The starting design was a nanobody directed against a DUF4873 domain-containing protein from Streptomyces, and it sat across a target surface of strands and an adjoining helix. All structures and outcomes described here were computed, and none came from an assay. Numbering runs sequentially along each chain, without an antibody scheme.

Target sequence: MTTYDGPATAIVRDAEYPVTADLAITTDGGLQEWHGTITAESEEAAWAIFNDNDTKLRIDDHRSGNFIAGTFNADTAELRIQGSGPAPFGG

Starting nanobody: EVQLVESGGGVVQPGGSLRLSCAASGSDIIFDQMAWYRQAPGKQRELVALINIDRSASSADSVKGRFTISRVNAKDTVYLQMNSLRPEDTALYYCYMVRELNGRFLPYWGQGTLVTVSS

Computed backbone of the complex, before any changes:
């Protein structure tokens, strides 16, 4: 199971939010999918990430992937995300 | 099949209050995030408030202190208490539920209930 646990940047249209990511790649019917949790620095940042559908997660200067945030916990600023397209990690 | 049915909309004067209800049928909501969205004429649909399974809640800055989301899981119902209503709160209000299954999100939308705030 390929995972990524570490810093990342959530890119919401033109805005960037630092996050901590805890992600995994799973294989379903021969197709790879990626998903997991990102934690924003504040409820306000998490709201901004959740409330937009044009969101990308950047791992480093060369790796990013599109995602959808499906749920958001206001008390912890954690968002559950599902990747949309290739994973930005795992190679 | 999950269905969400909103009620409680109507016409009120500025400063008034309304309580919206969203009843779910076809499944329990105890494991689902619930939310209210609204869409005013000529505008995009916007998130108003959400509530998680642990009852942690968040709301848009424009309604903070005036709107409160709550859930009563035994009734499979979510509420939006709207106080100190303003004309800019006029919109069609939609109930929204998201269920997470195997890392994927299943969204469900109600049909909407109209709130009109005018003097």
């Amino acid at each position: 199971m390929t995972t990524y646990d570490g810093p990342a940047t959530a890119i919401v249209r033109d805005a960037e939010y630092p996050v901590t990511a805890d992600l995994a790649i799973t294989t379903d019917g021969g197709l790879q999918e990626w998903h997991g949790t990102i934690t924003a620095e504040s409820e306000e940042a998490a709201w901004a990430i959740f409330n937009d559908n044009d969101t990308k997660l950047r791992i480093d200067d060369h790796r990013s992937g599109n995602f959808i945030a499906g749920t958001f916990n206001a008390d912890t600023a954690e968002l559950r995300i599902q990747g949309s397209g290739p994973a930005p990690f795992g190679g | 099949e999950v269905q969400l049915v909103e009620s409680g909309g109507g016409v009120v004067q500025p400063g008034g209050s309304l309580r919206l209800s969203c009843a779910a049928s076809g499944s329990d909501i105890i494991f689902d995030q619930m939310a209210w969205y609204r869409q005013a004429p000529g505008k995009q649909r916007e998130l108003v408030a959400l509530i998680n399974i642990d009852r942690s809640a968040s709301s848009a800055d424009s309604v903070k202190g005036r709107f409160t989301i709550s859930r009563v899981n035994a009734k499979d119902t979510v509420y939006l208490q709207m106080n100190s209503l303003r004309p800019e709160d006029t919109a069609l209000y939609y109930c929204y539920m998201v269920r997470e299954l195997n890392g994927r999100f299943l969204p469900y939308w109600g049909q909407g209930t109209l709130v009109t705030v005018s003097s």

The binder's framework residues L47 and A60 rested on target W47, with L47 also reaching target F50. CDR1 and CDR2 lay along the target's stretch from T71 to D75, while CDR3 supplied salt bridges and a phenylalanine set against the strands.

The first round made the substitution L50M in CDR2, where the leucine packed against target F50 and F72. The mutant was predicted to bind less avidly than the running best, which was still the starting design. It could not be placed reliably on the target; a flexible methionine may fill the space between these rings less well than branched leucine.

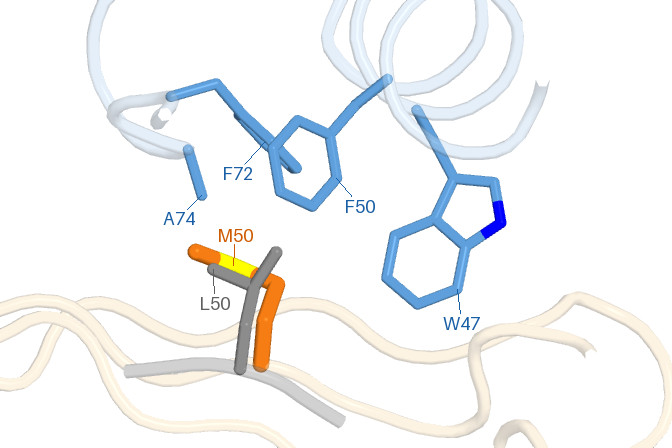
L50M near target W47, F50, F72 and A74, with the old side chain in gray, the new one in orange and target residues in blue. Throughout, dashed lines are the polar contacts of just the one model drawn; a bond that most other predictions lack is treated as absent in the text.

Round two tested S58A, replacing a CDR2 serine that hydrogen-bonded to target E43 and leaned on target W47. The variant was a stronger predicted hit and became the running best. Alanine gave up the hydrogen bond, kept W47 and gained target F72, suggesting that a small nonpolar group suited this aromatic setting better than a hydroxyl.

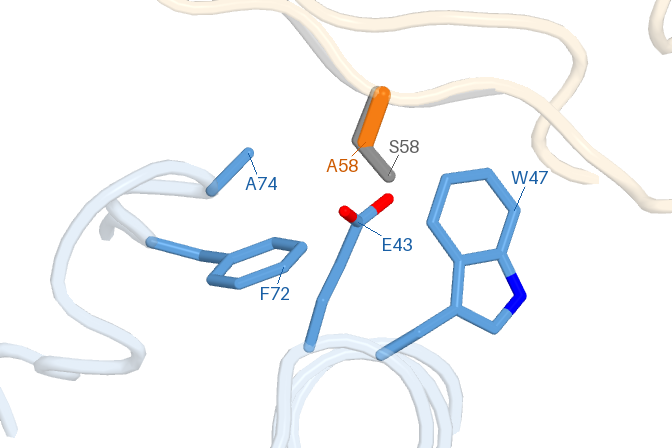
S58A beside target E43, W47 and F72.

Round three combined D54T, S56E and A58H in CDR2. D54 and S56 both hydrogen-bonded to target N73 and lay near target D75, while A58 touched target W47 and F72. With these in place, the binder was predicted to fall far short of the running best. No dependable pose emerged. The glutamate may have been repelled by D75, or the histidine crowded by the rings, but the effects could not be separated.

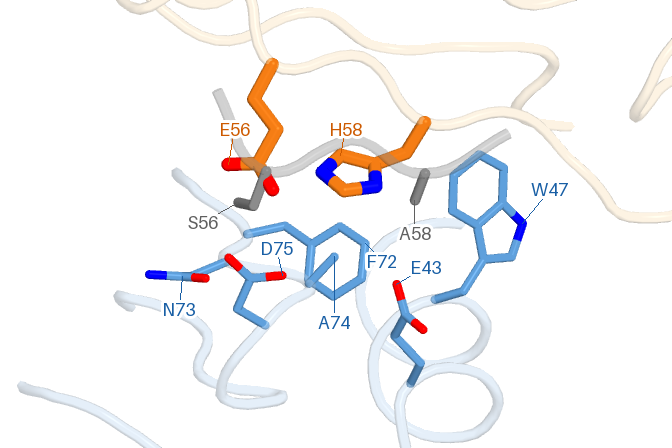
A58H and S56E with target W47, F72, N73 and D75.

In round four, A58V altered the same alanine, alongside E100F and F105G in CDR3. E100 formed a salt bridge with target R80, and F105 lay against target G70, R80, I81 and Q82. Carrying all three, the modelled complex appeared much less stable, and its arrangement was uncertain. Losing a charge pair and a broad ring contact together was a plausible cause.

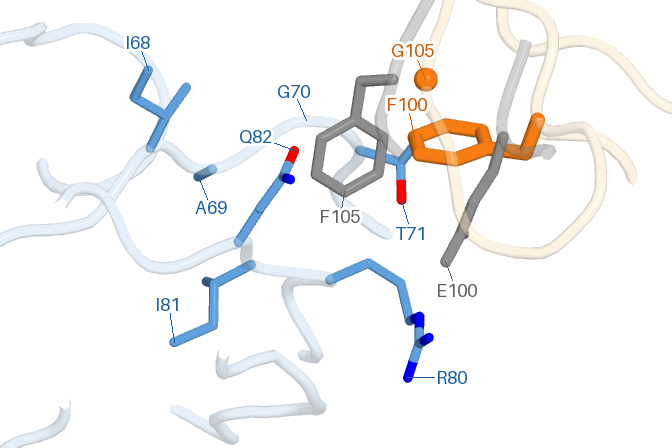
F105G and E100F, laid onto the earlier design's pose, near target G70, R80, I81 and Q82.

Round five changed those two CDR3 contacts through E100G and F105I. This mutant was expected to bind far less avidly than the running best and had no settled pose. Glycine could not pair with target R80, and isoleucine, although hydrophobic, lacked the flat face of phenylalanine; either might have been responsible.

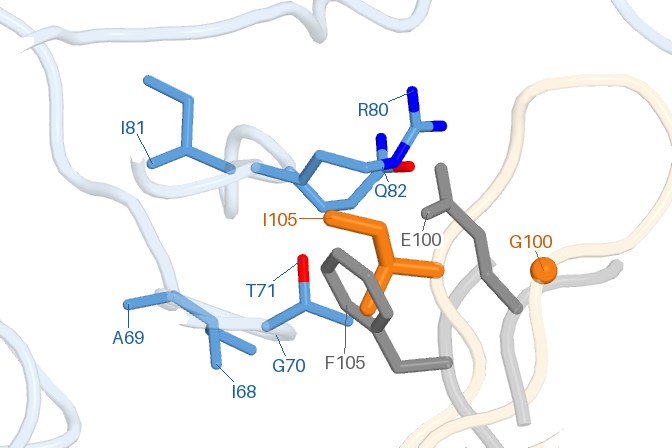
F105I and E100G with target G70, R80, I81 and Q82.

Round six paired L50A, at the leucine against target F50 and F72, with R104P, at a CDR3 arginine then salt-bridged to target E33. The result was a much weaker predicted hit, without a trustworthy placement. Alanine probably left a cavity, while proline removed the charge and may have distorted the loop.

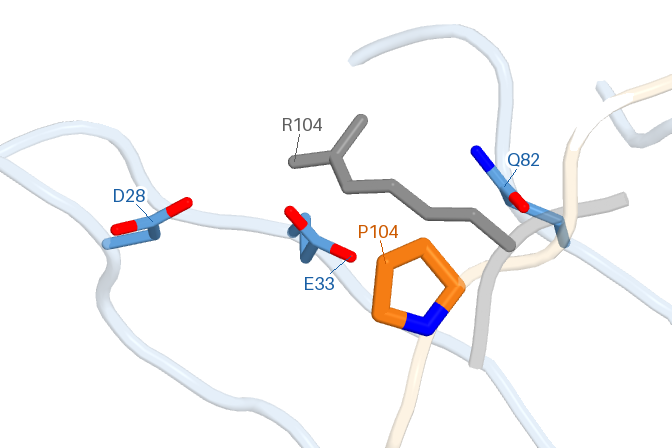
R104P near target D28, E33 and Q82.

Round seven introduced Q33R, S59V and V98Q. Binder Q33, in CDR1, packed on target T71 and hydrogen-bonded to the target's F72 backbone; S59 in CDR2 only grazed target W47, and V98 in CDR3 grazed target G70 and T71. With the three in place, the binder was predicted to underperform the running best by a wide margin. Its position was unresolved. Q33 had the most contact to lose, although its role was not isolated.

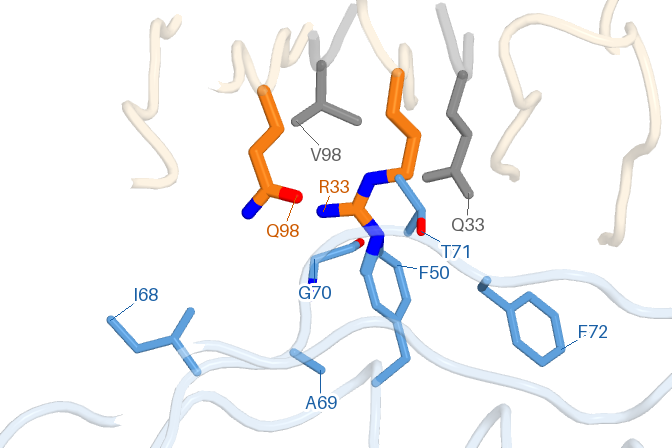
Q33R and V98Q beside target G70, T71 and F72.

Round eight tried L50F alone, putting a ring where leucine met target F50 and F72. The modelled complex appeared far less stable and adopted no convincing pose. Together with the methionine result, this suggested that the site required leucine's particular shape as well as its hydrophobicity.

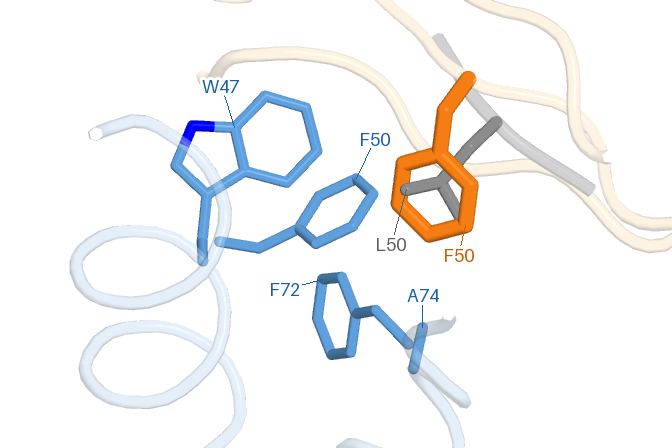
L50F with target W47, F50 and F72.

Round nine made D54E, lengthening an acid that hydrogen-bonded to target N73 but sat near the like charge of target D75. The mutant was predicted to bind about as well as the running best and was not kept. Glutamate retained the N73 bond without the close approach to D75. Binder S56 gained hydrogen bonds to target A74 and D75, while binder N52 lost its bond to target F72, so the changes may have cancelled.

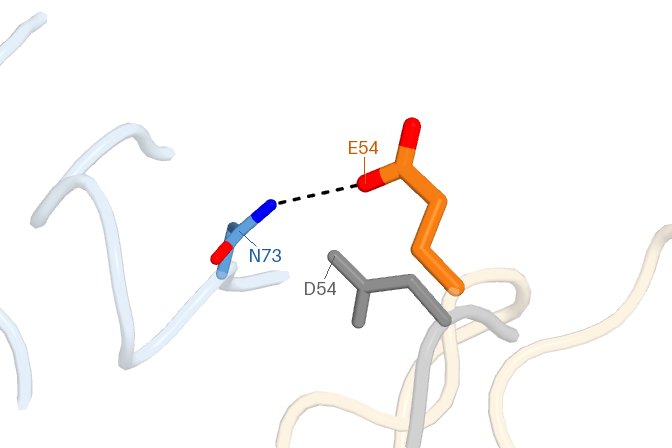
D54E next to target N73.

In round ten, F105T replaced the ring lying on target G70, R80, I81 and Q82. This binder was a far weaker predicted hit, and no reliable complex was obtained. As a single substitution, it showed that F105 mattered in its own right, probably because the ring covered a surface, exposed around the target's glycine, that threonine could not span.

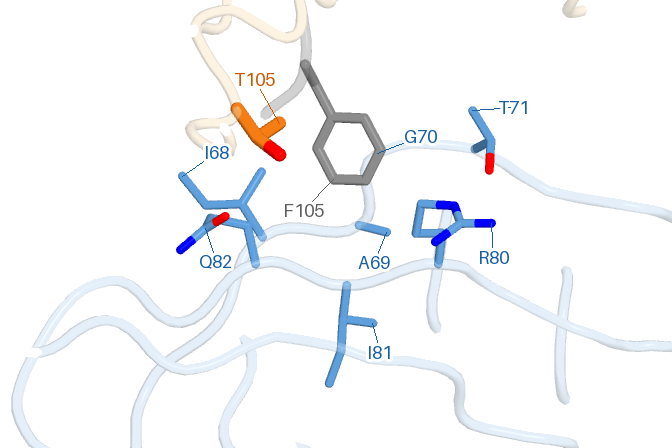
F105T near target G70, R80, I81 and Q82.

Round eleven examined A57T at a CDR2 position that only brushed target A74. With threonine in place, the binder appeared to match the running best in the prediction, and alanine was retained. The contact stayed marginal, consistent with a position at the edge of the interface.

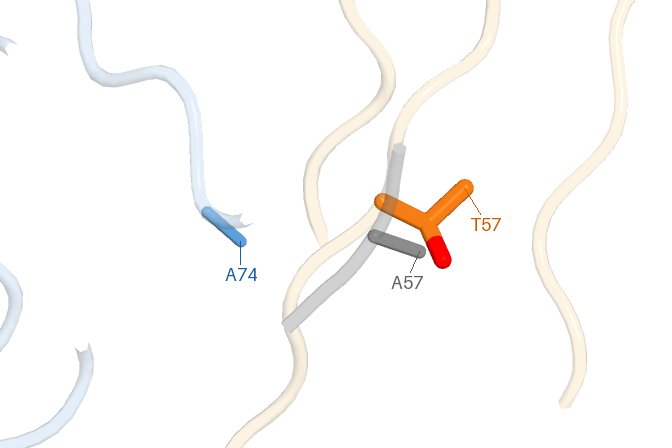
A57T beside target A74.

Round twelve joined F31Y, at a CDR1 residue with no persistent target contact, to N52S, at a CDR2 residue hydrogen-bonded to the target's F72 backbone. Carrying both, the modelled complex appeared more stable, and this design became the running best. Y31 made no lasting contact either, and S52 only skimmed target F72 and N73. Binder S56, however, gained hydrogen bonds to the target's A74 and D75 backbone and D75 side chain. The smaller serine may have let CDR2 settle, but similar bonds had brought no net gain in round nine, and neither substitution could be credited alone.

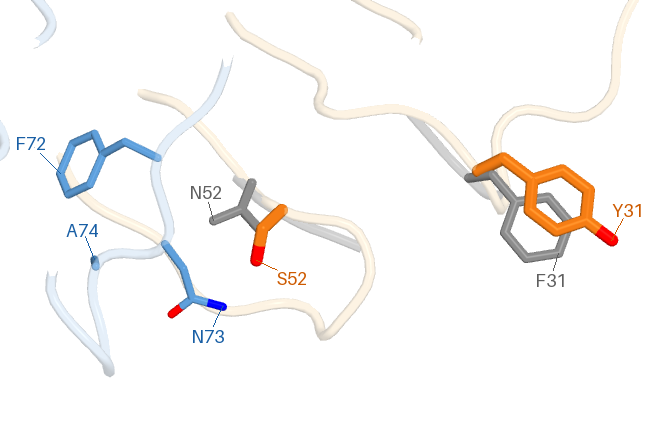
N52S and F31Y with target F72, N73 and A74.

Round thirteen tested S52P at that lightly contacting serine, with R104E at the arginine now bridging target D28 and E33. The mutant was expected to bind much less avidly than the running best, and its pose was indeterminate. The reversed charge would have faced two acids, a likely source of repulsion, though proline may also have strained CDR2.

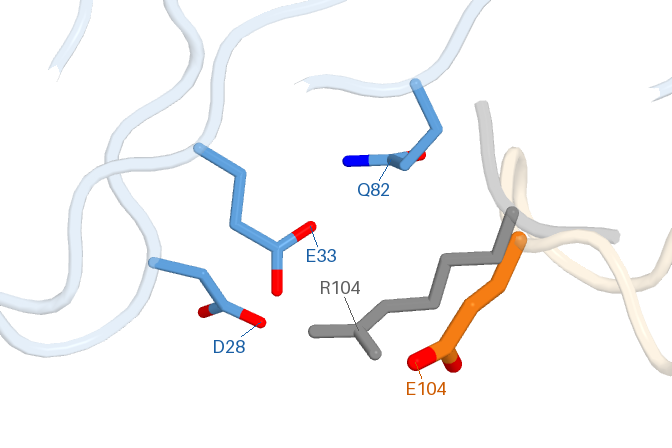
R104E near target D28, E33 and Q82.

Round fourteen combined S56V and S59F. S56 hydrogen-bonded to target N73, A74 and D75, whereas S59 scarcely reached target W47. The variant was a weaker predicted hit. Valine packed against A74 and D75 but made none of the hydrogen bonds, and F59 remained peripheral, so the missing hydroxyl at position 56 was the likelier explanation.

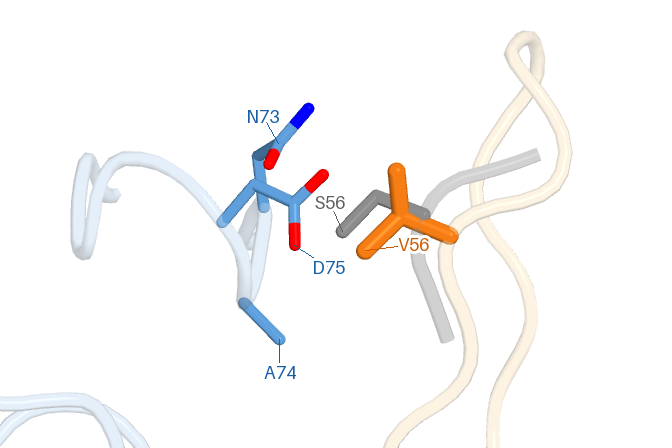
S56V beside target N73, A74 and D75.

Round fifteen introduced R104H and F105H, changing both the partner of target D28 and E33 and the ring over target G70 and R80 to Q82. With these in place, the binder was predicted to trail the running best badly and found no consistent placement. Histidine, being mostly uncharged and fairly polar, probably reproduced neither arginine's salt bridges nor phenylalanine's packing.

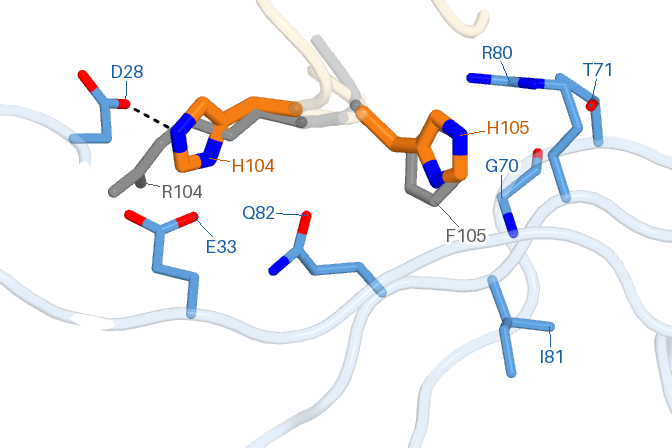
F105H and R104H with target D28, E33, G70, R80 and Q82.

Round sixteen applied L50A and F105Y to the residues packed on the target's F50 and F72 rings and on its strands, respectively. The modelled complex appeared far less stable, with no credible pose. Shortening the leucine could have sufficed to cause this, so the round left open whether position 105 tolerated an added hydroxyl.

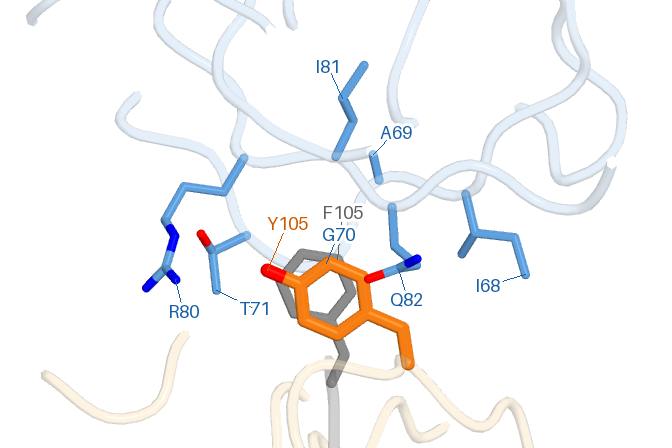
F105Y near target G70, R80, I81 and Q82.

Round seventeen made S52R, at the serine skimming target F72 and N73, and E100D, at the glutamate packed against and paired with target R80. This mutant was predicted to bind far less avidly and could not be positioned with confidence. Arginine may have been too bulky at 52, or aspartate too short to reach R80.

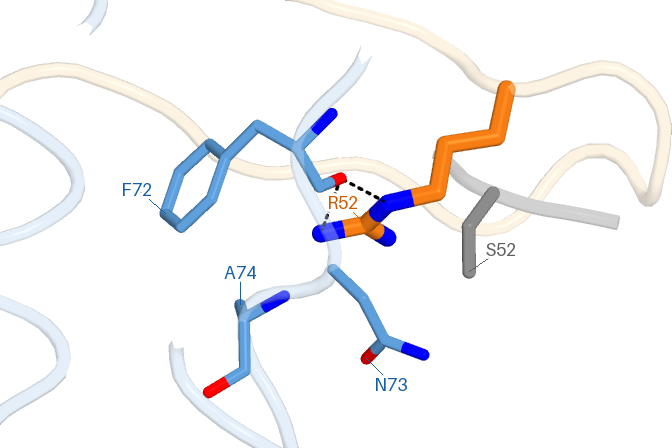
S52R beside target F72, N73 and A74.

Round eighteen brought together M34L, D54E and G103Y. M34 in CDR1 had no regular target contact, D54 hydrogen-bonded to target N73, and G103 in CDR3 lay just within reach of target H35 and Q82. The variant was a stronger predicted hit and became the running best. L34 stayed out of contact, E54 kept the N73 bond, and Y103 packed against H35. Since D54E had earlier been neutral alone, the new ring contact was the most plausible source of the gain, although it was never tested separately.

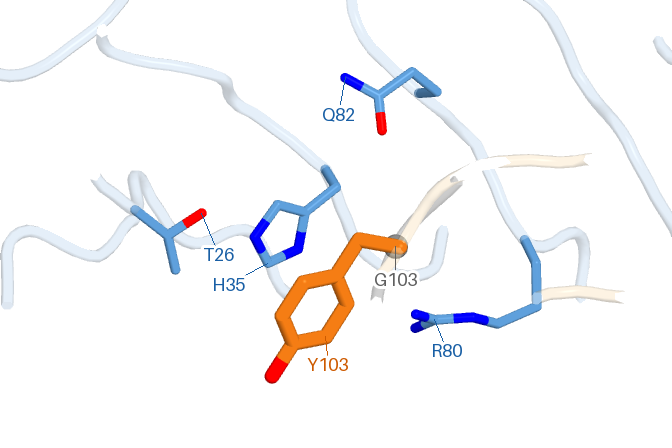
G103Y with target T26, H35, R80 and Q82.

Round nineteen tested N102R, at a CDR3 position with no sustained target contact. With arginine in place, the binder was predicted to match the running best, and the substitution was not adopted. The new side chain likewise found no partner, which probably explained the lack of effect.

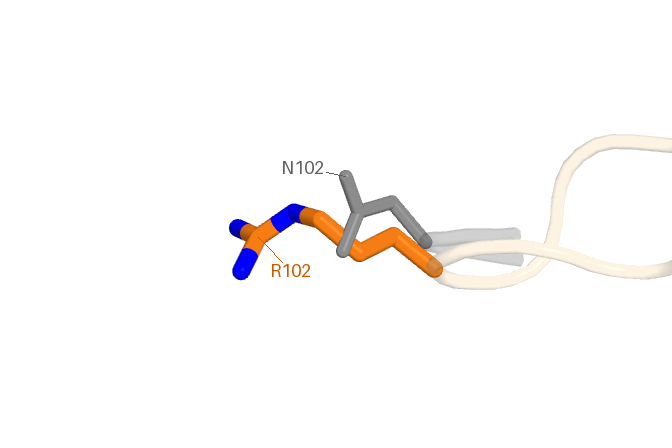
N102R, with no target residue close enough to be drawn.

The best design overall was that of round eighteen, carrying F31Y, M34L, N52S, D54E, S58A and G103Y. Its interface was modelled with confidence, and it was predicted to bind far better than the starting design.

Final nanobody: EVQLVESGGGVVQPGGSLRLSCAASGSDIIYDQLAWYRQAPGKQRELVALISIERSAASADSVKGRFTISRVNAKDTVYLQMNSLRPEDTALYYCYMVRELNYRFLPYWGQGTLVTVSS

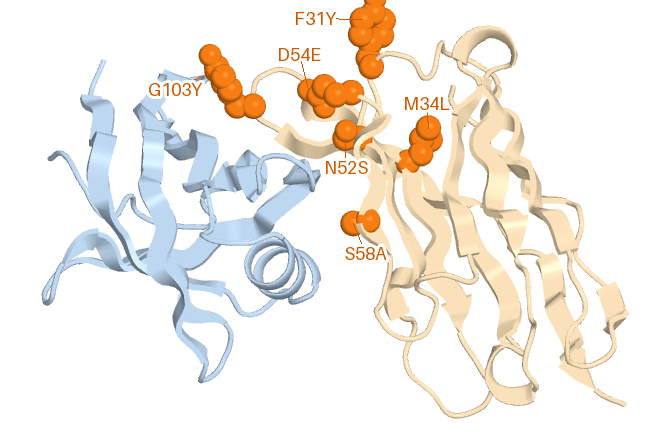
The whole final complex, with the target in pale blue, the binder in pale orange and the side chains that differ from the start as orange spheres.

Taken together, the predictions favored closely fitted nonpolar side chains on the target's aromatic patch of W47, F50 and F72: leucine at binder position 50 and alanine at 58, supported by the untested L47 and A60. Along target T71 to D75, the preferred designs kept glutamine at 33, a hydrogen-bonding acid at 54 and a serine hydroxyl at 56, with a small residue at 52. In CDR3 they had phenylalanine at 105 on the strands, glutamate at 100 opposite target R80, arginine at 104 opposite target D28 and E33, and tyrosine at 103 against target H35. The clearest changes to avoid were methionine or phenylalanine at 50 and threonine in place of the ring at 105. On the less direct evidence of combined substitutions, the predictions also disfavored disturbing the CDR3 salt bridges, removing the hydroxyl at 56, and adding bulk at 52 or 58.